The target is a LysR substrate-binding domain-containing protein from Comamonadaceae, possibly represented here by a single domain. Its site offers two strands for backbone pairing, one near each end of the chain, along with neighboring helices and loops.

Target sequence: MSLHLLHQLAQAQLPVNLFAGEEVDRLRVLQLAGHVRAVIPLPVRTLYGFDQPPATVQAVTPLGLRMIRRFPAANRQRAASAASPSQRRTLAF

The starting design is an 85-residue minibinder: GLIVDIEVTKDGMLIVTMRRKGSSGPMTALFFLRDLEKDPRRMRRQLRYLMLRVQGKDFSDPLTESILETILKTIVRMVERVRNQ

Here is the predicted structure of the unmutated complex.
């Protein structure tokens, strides 16, 4: 659901790269609606179909922020209530 | 060398930041845990793509695959920890 992705992107530190093809399709909807600023590459033809190169999300627009205020996500409220910290690891090679 | 910072968030995002030592600008990628669980082989390809964008061909192919294996094992352990809270 594209509105759910918009809520998640509003929480993220931007810019970020988005690699999952299904989420890139949702990002395209948000971009067309004017809710985000993003660079979405064209799909690349492969032997077994099409592959989606990663997209870059630059910002949530003022219109996107208005959408979030108009339609608050229940999942955001539940996640905040859990107050569980993220897990982090740093690897060096 | 390569520095990889991995974060699994409380709302099901996987945030991977890769940077080359002594180089400008880290590169950050966002993955969703539900999508990674559907196709772990795709996750390996996507991480390889990110690594090559950041590091280029400074690492040999066997070293690249070894690094990817380490990253993937670490991600799996981190996801298991988040889920077993």
């Amino acid at each position: 659901m594209s509105l759910h992705l918009l809520h998640q992107l509003a929480q993220a530190q931007l810019p970020v790269n988005l690699f999952a093809g299904e989420e890139v399709d949702r990002l395209r909807v948000l971009q067309l609606a004017g809710h985000v600023r993003a660079v979405i590459p064209l799909p690349v033809r492969t032997l077994y179909g099409f592959d989606q190169p990663p997209a870059t999300v630059q910002a949530v627009t003022p219109l996107g922020l208005r959408m979030i205020r108009r339609f608050p996500a229940a999942n955001r409220q539940r996640a905040a209530s859990a107050a569980s910290p993220s897990q982090r690891r740093t690897l060096a090679f | 060398g390569l520095i990889v910072d991995i974060e699994v968030t409380k709302d099901g995002m996987l945030i991977v930041t890769m940077r080359r030592k002594g180089s400008s600008g880290p590169m950050t990628a966002l993955f969703f845990l539900r999508d990674l669980e559907k196709d772990p082989r795709r996750m390996r390809r996507q991480l390889r793509y990110l690594m090559l964008r950041v590091q280029g061909k400074d690492f040999s192919d066997p070293l690249t695959e070894s690094i990817l294996e380490t990253i993937l094992k670490t991600i799996v352990r981190m996801v298991e920890r988040v889920r077993n809270q």

All structures and changes in binding described here are computational predictions, not experimental observations.

At the outset, the binder's first strand pairs with target residues Q87 to F93, and its third helix covers the same stretch. Its third strand pairs with target N17, while its first two helices lie near target E23 and F19. Each variant is made from, and compared with, the best design so far, called the parent.

E7->D, in the first strand, leaves predicted binding about the same. The shorter acid keeps the hydrogen bond to target S86 and still rests against R88, but loses its salt bridge to that arginine. Either the ion pair contributes little, or a new contact between binder K10 and target S84 compensates.

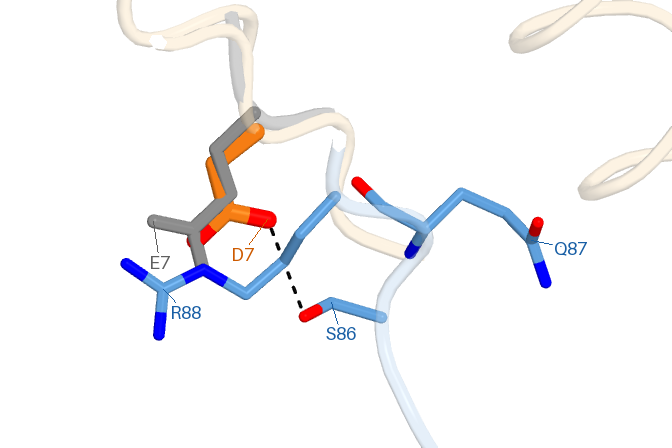
E7->D, with the old side chain in gray, the new one in orange and target S86, Q87 and R88 in blue. The close-ups each come from a single predicted structure, whose polar contacts are dashed; the text follows the consensus of the predictions, so the two can differ.

The calculation is indifferent to D35->L, in the first helix. Aspartate touches target A20 and lies near the like charges of E22 and E23. Leucine removes that charge but finds no lasting contact, so relief and loss may cancel.

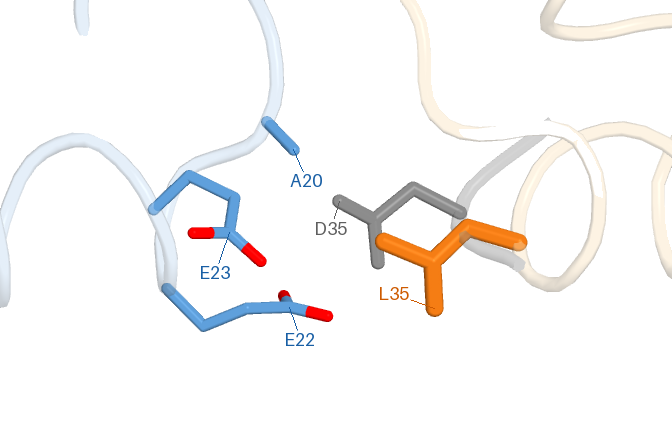
D35->L beside target A20, E22 and E23.

With F31->M, in the third strand, the variant is about as likely to bind as the parent, by the model. Flexible methionine only grazes target F19, where the aromatic ring makes fuller contact. Binder D11 meanwhile gains a hydrogen bond to target Q8.

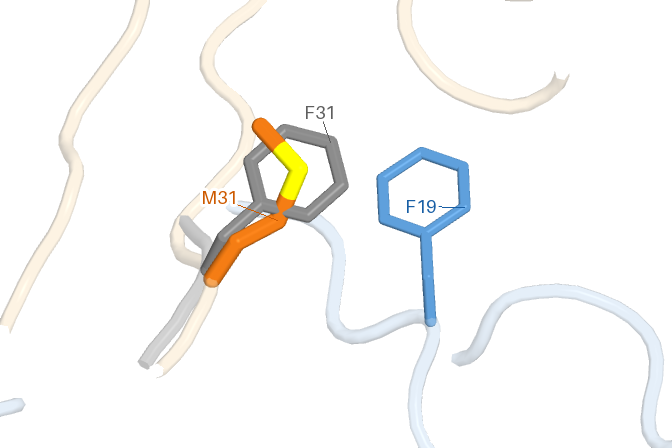
F31->M beside target F19.

V8->M is neither favored nor disfavored by the calculation. This first-strand position holds target Q87 through a backbone hydrogen bond, which either residue can supply. Added contacts from binder K10 to target S84 and binder M78 to target Q87 bring no evident benefit.

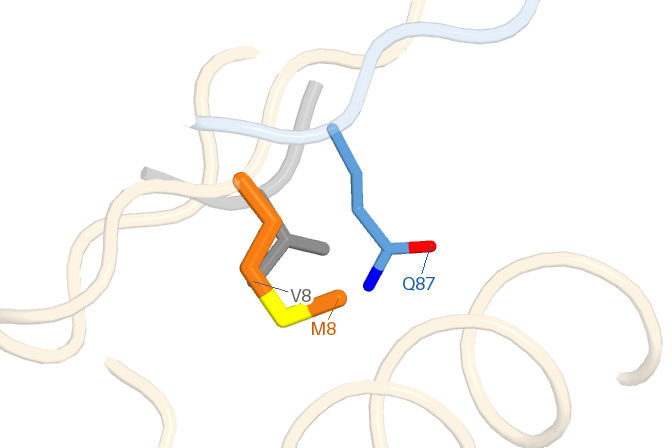
V8->M beside target Q87.

T74->V, in the third helix, is neutral in the model. Valine has nearly the shape of threonine and lies against the same target residues, R89 and L91, suggesting that the hydroxyl is dispensable.

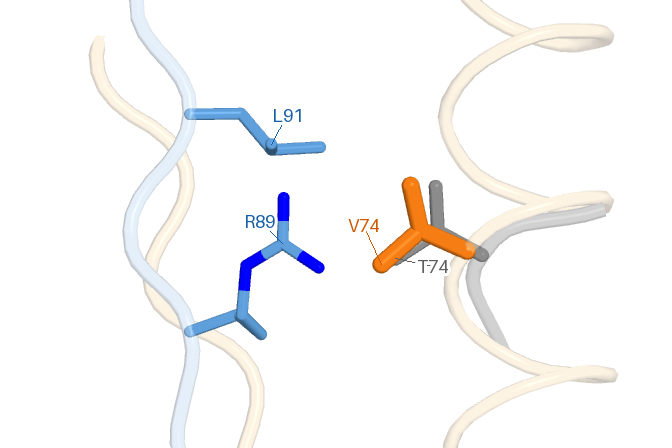
T74->V with target R89 and L91.

At the binder's C terminus, Q85->Y makes little difference to predicted binding. Glutamine only brushes target P85 and Q87, and the larger tyrosine finds no stable partner.

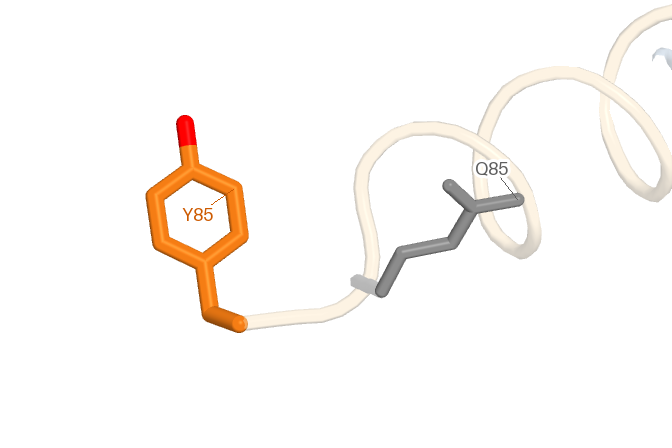
Q85->Y, with the old binder laid onto the new pose and no target residue near enough to draw.

T28->F and V82->N together leave the computed prospect of binding essentially unchanged. In the third strand, phenylalanine retains contact with target V16 but loses the hydrogen bonds to N17. In the third helix, asparagine has less contact with target Q87 than valine does. Elsewhere, binder E7 loses its salt bridge and L30 its contact with target V16, while binder K10 and M78 gain contacts that may offset these losses.

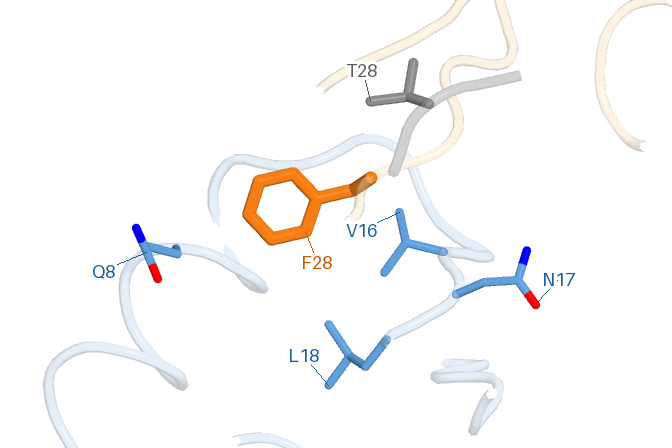
T28->F with target Q8, V16, N17 and L18.

Q46->D, in the second helix, makes the variant far more likely to bind, by the model, and it becomes the parent. Aspartate stays against target F19 but gives up glutamine's hydrogen bond to that residue's backbone. The gains lie elsewhere: binder R45 forms a salt bridge with target D51, binder R34 hydrogen-bonds to target Q8, and binder D35 meets target E23. The shorter, charged side chain may allow both helices to settle more favorably.

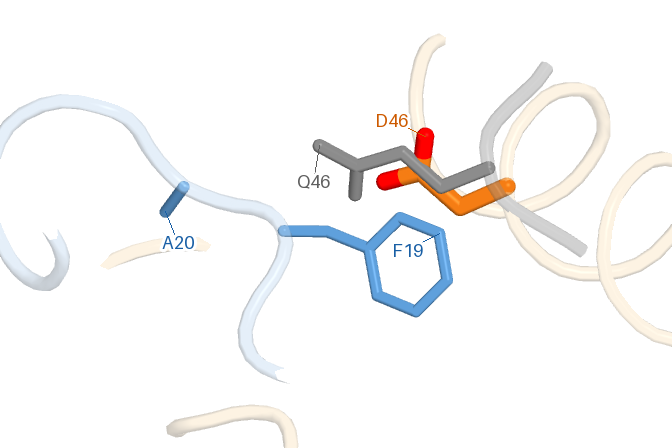
Q46->D beside target F19 and A20.

The calculation strongly disfavors I6->Y, in the first strand. Tyrosine preserves the backbone bond to target R89 and adds packing against R89 and L91, while binder D5 gains packing against target T90. These contacts do not explain the result, though a bulky ring might disturb the binder's own core.

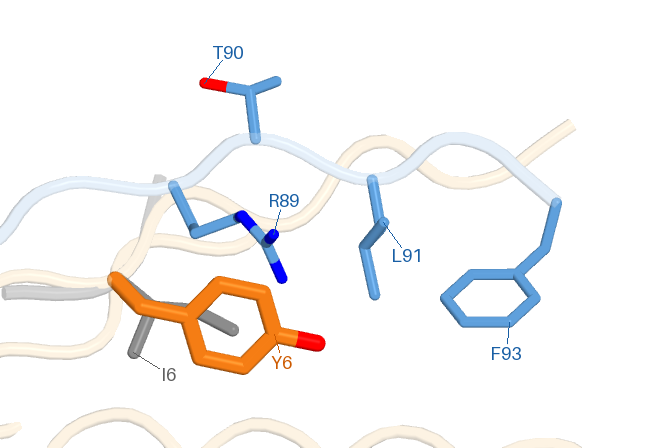
I6->Y with target R89, T90, L91 and F93.

I15->L, in the second strand, is favored by the calculation and is carried forward. Isoleucine has no persistent contact with the target, and leucine just reaches target V16. So light a touch is an incomplete explanation, and moving the side chain's branch point may also improve packing behind the interface.

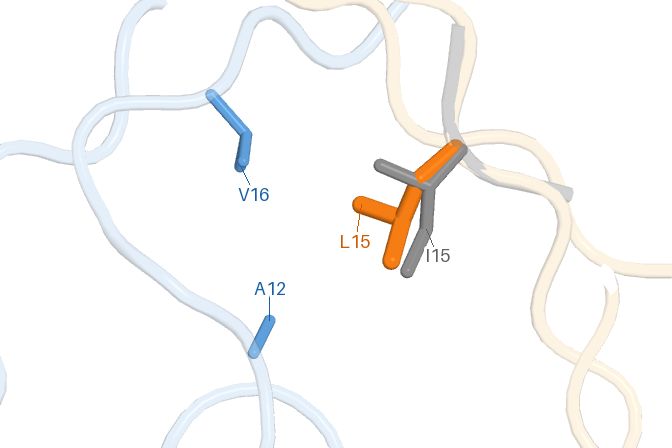
I15->L near target A12 and V16.

After R34->N, in the first helix, the variant is far less likely to bind, by the model. Arginine joins target Q8 by a hydrogen bond and E23 by a salt bridge. Short, neutral asparagine does neither, so reach and charge probably both matter. Binder D11 also loses a backbone hydrogen bond to target Q8, and binder D35 its packing against target E23.

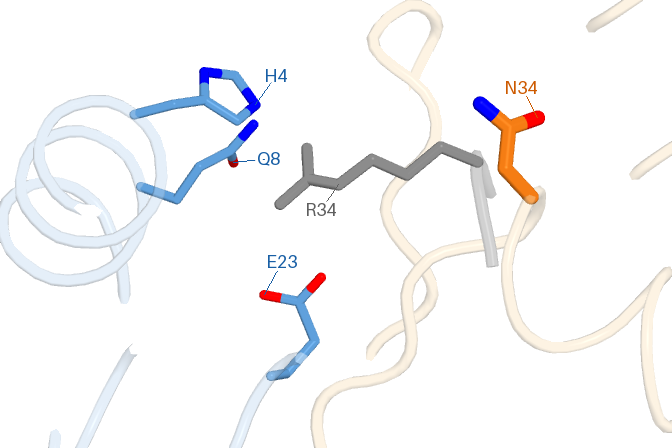
R34->N with target H4, Q8 and E23.

R81->E, in the third helix, leaves the prediction about level. Arginine leans on target Q87 close to the positive R89, whereas glutamate gives up that packing and forms a salt bridge with R89. Complementary charge yields no net gain here, perhaps because water competes for the pair.

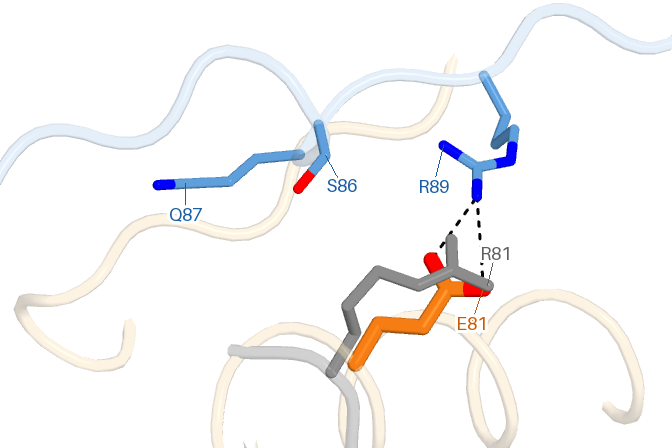
R81->E with target S86, Q87 and R89.

The pair F31->Y and V82->H is strongly disfavored by the calculation. Tyrosine scarcely meets target F19, and histidine exchanges valine's packing against target Q87 for glancing contacts with S84 and Q87. Binder M78 gains a backbone hydrogen bond, but binder D11 and D35 lose their holds on target Q8 and E23. Both positions have tolerated other replacements, and neither change can be blamed alone.

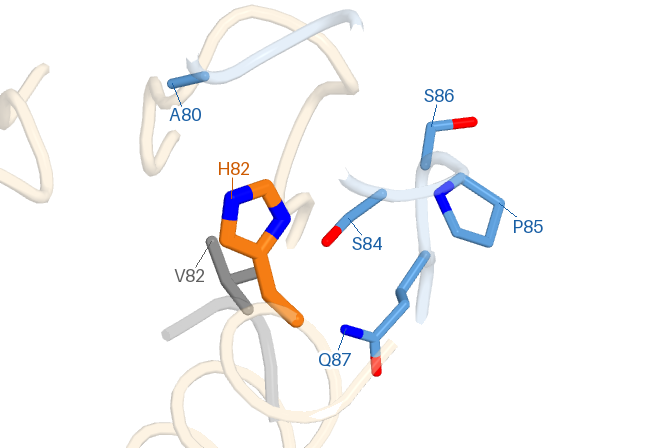
V82->H with target A80, S84, P85, S86 and Q87.

F32->E, in the third strand, makes binding far less likely, by the model. Phenylalanine nestles among target L5, Q8, L18 and E23, whereas the glutamate variant cannot be placed reliably on the target. Burying a negative charge beside two leucines and another acid is a plausible cause.

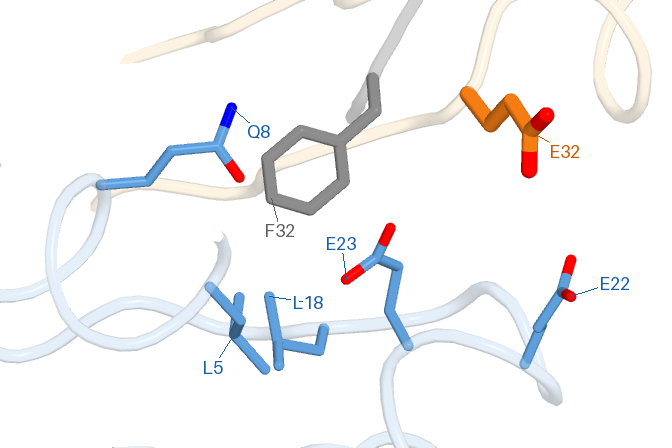
F32->E with target L5, Q8, L18, E22 and E23.

Combining Y49->W and T70->R gives a variant that is more likely to bind, by the model, and both replacements pass into the parent. In the second helix, tryptophan spans target F19 and P54, as tyrosine does. In the third, arginine takes over threonine's contact with target F93. The broader ring or arginine's long aliphatic stem could cover more surface, but their contributions cannot be separated.

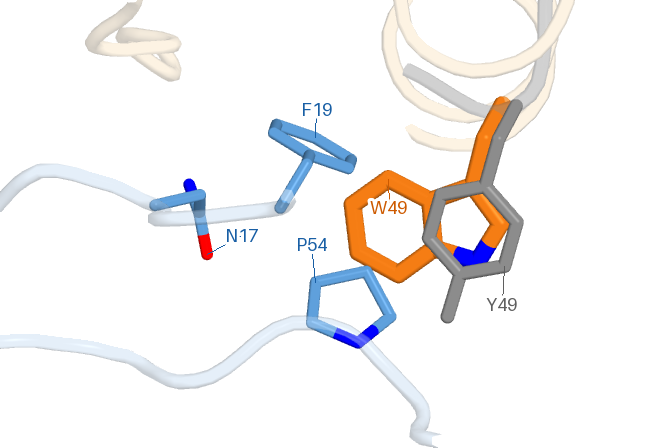
Y49->W with target N17, F19 and P54.

K10->R with D46->N is heavily disfavored by the calculation. At loop position 10, lysine's packing against target S84 gives way to faint contacts with S84 and P85, while asparagine at 46 still meets target F19. Binder D11 and R34 lose their hydrogen bonds to target Q8, and binder F32 loses contact with target L5. A need for aspartate at 46 would fit its advantage over glutamine, but the loop replacement may also be responsible.

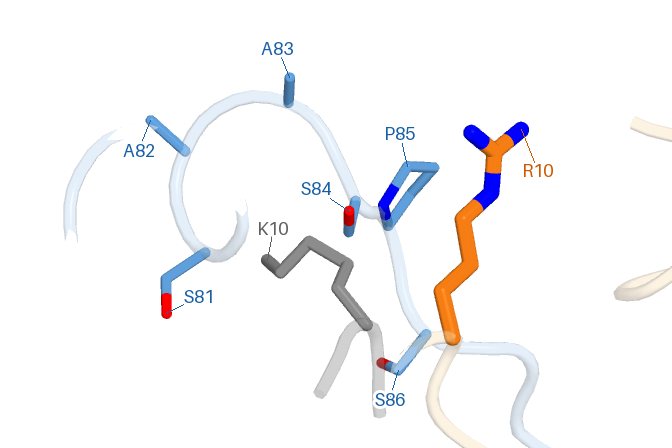
K10->R beside target residues S81 through S86.

By the model, W49->I is less likely to bind than the parent. Isoleucine keeps contact with target F19 but no longer reaches P54. Since tyrosine and tryptophan touch both, this position appears to suit a ring wide enough to bridge them.

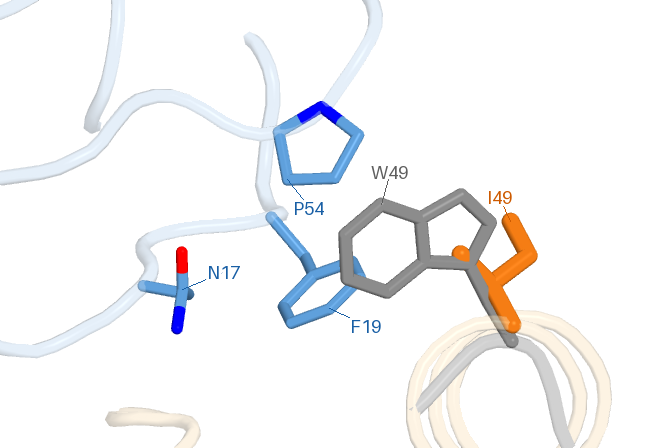
W49->I with target N17, F19 and P54.

T64->I, in the third helix, has no appreciable effect on predicted binding, and the parent stands. Neither side chain engages the target consistently. A hydrogen bond from binder R42 to the backbone of target F19 disappears without evident cost.

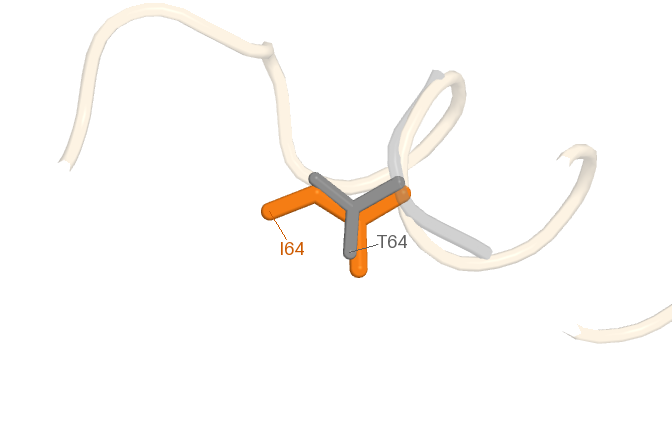
T64->I, with no target residue near enough to draw.

The best design carries I15->L, Q46->D, Y49->W and T70->R, and is far more likely to bind than the starting design, by the model, with a confidently predicted interface.

Its sequence is: GLIVDIEVTKDGMLLVTMRRKGSSGPMTALFFLRDLEKDPRRMRRDLRWLMLRVQGKDFSDPLTESILERILKTIVRMVERVRNQ

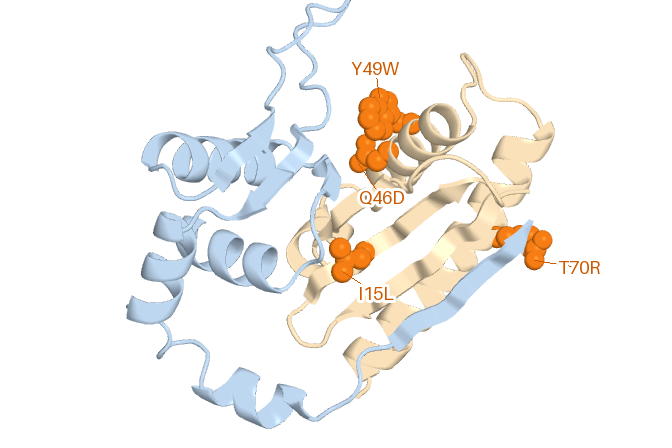
The final complex, with the target in pale blue, the binder in pale orange and side chains that differ from the start as orange spheres.

The predictions favor a binder that pairs with both target strands, through binder positions 2 to 8 along target Q87 to F93 and positions 28 and 30 at target N17. Largely nonpolar surfaces of the third helix cover target R89, L91 and F93. On this framework, the preferred binder side chains are phenylalanine at 32 against target L5 and L18, a long cation at 34 reaching target Q8 and E23, and a broad aromatic at 49 across target F19 and P54. Aspartate at 46 and leucine at 15 are also favored, probably in part through indirect effects on fit.

The predictions argue against an acid at binder position 32, a short neutral residue at 34, tyrosine at 6 and a smaller aliphatic residue at 49. They also disfavor F31->Y combined with V82->H, and K10->R combined with D46->N. Removing like-charge neighbors at 35 or 81, or adding hydrophobic bulk at 64 or 85 where no target partner is engaged, brings no predicted advantage.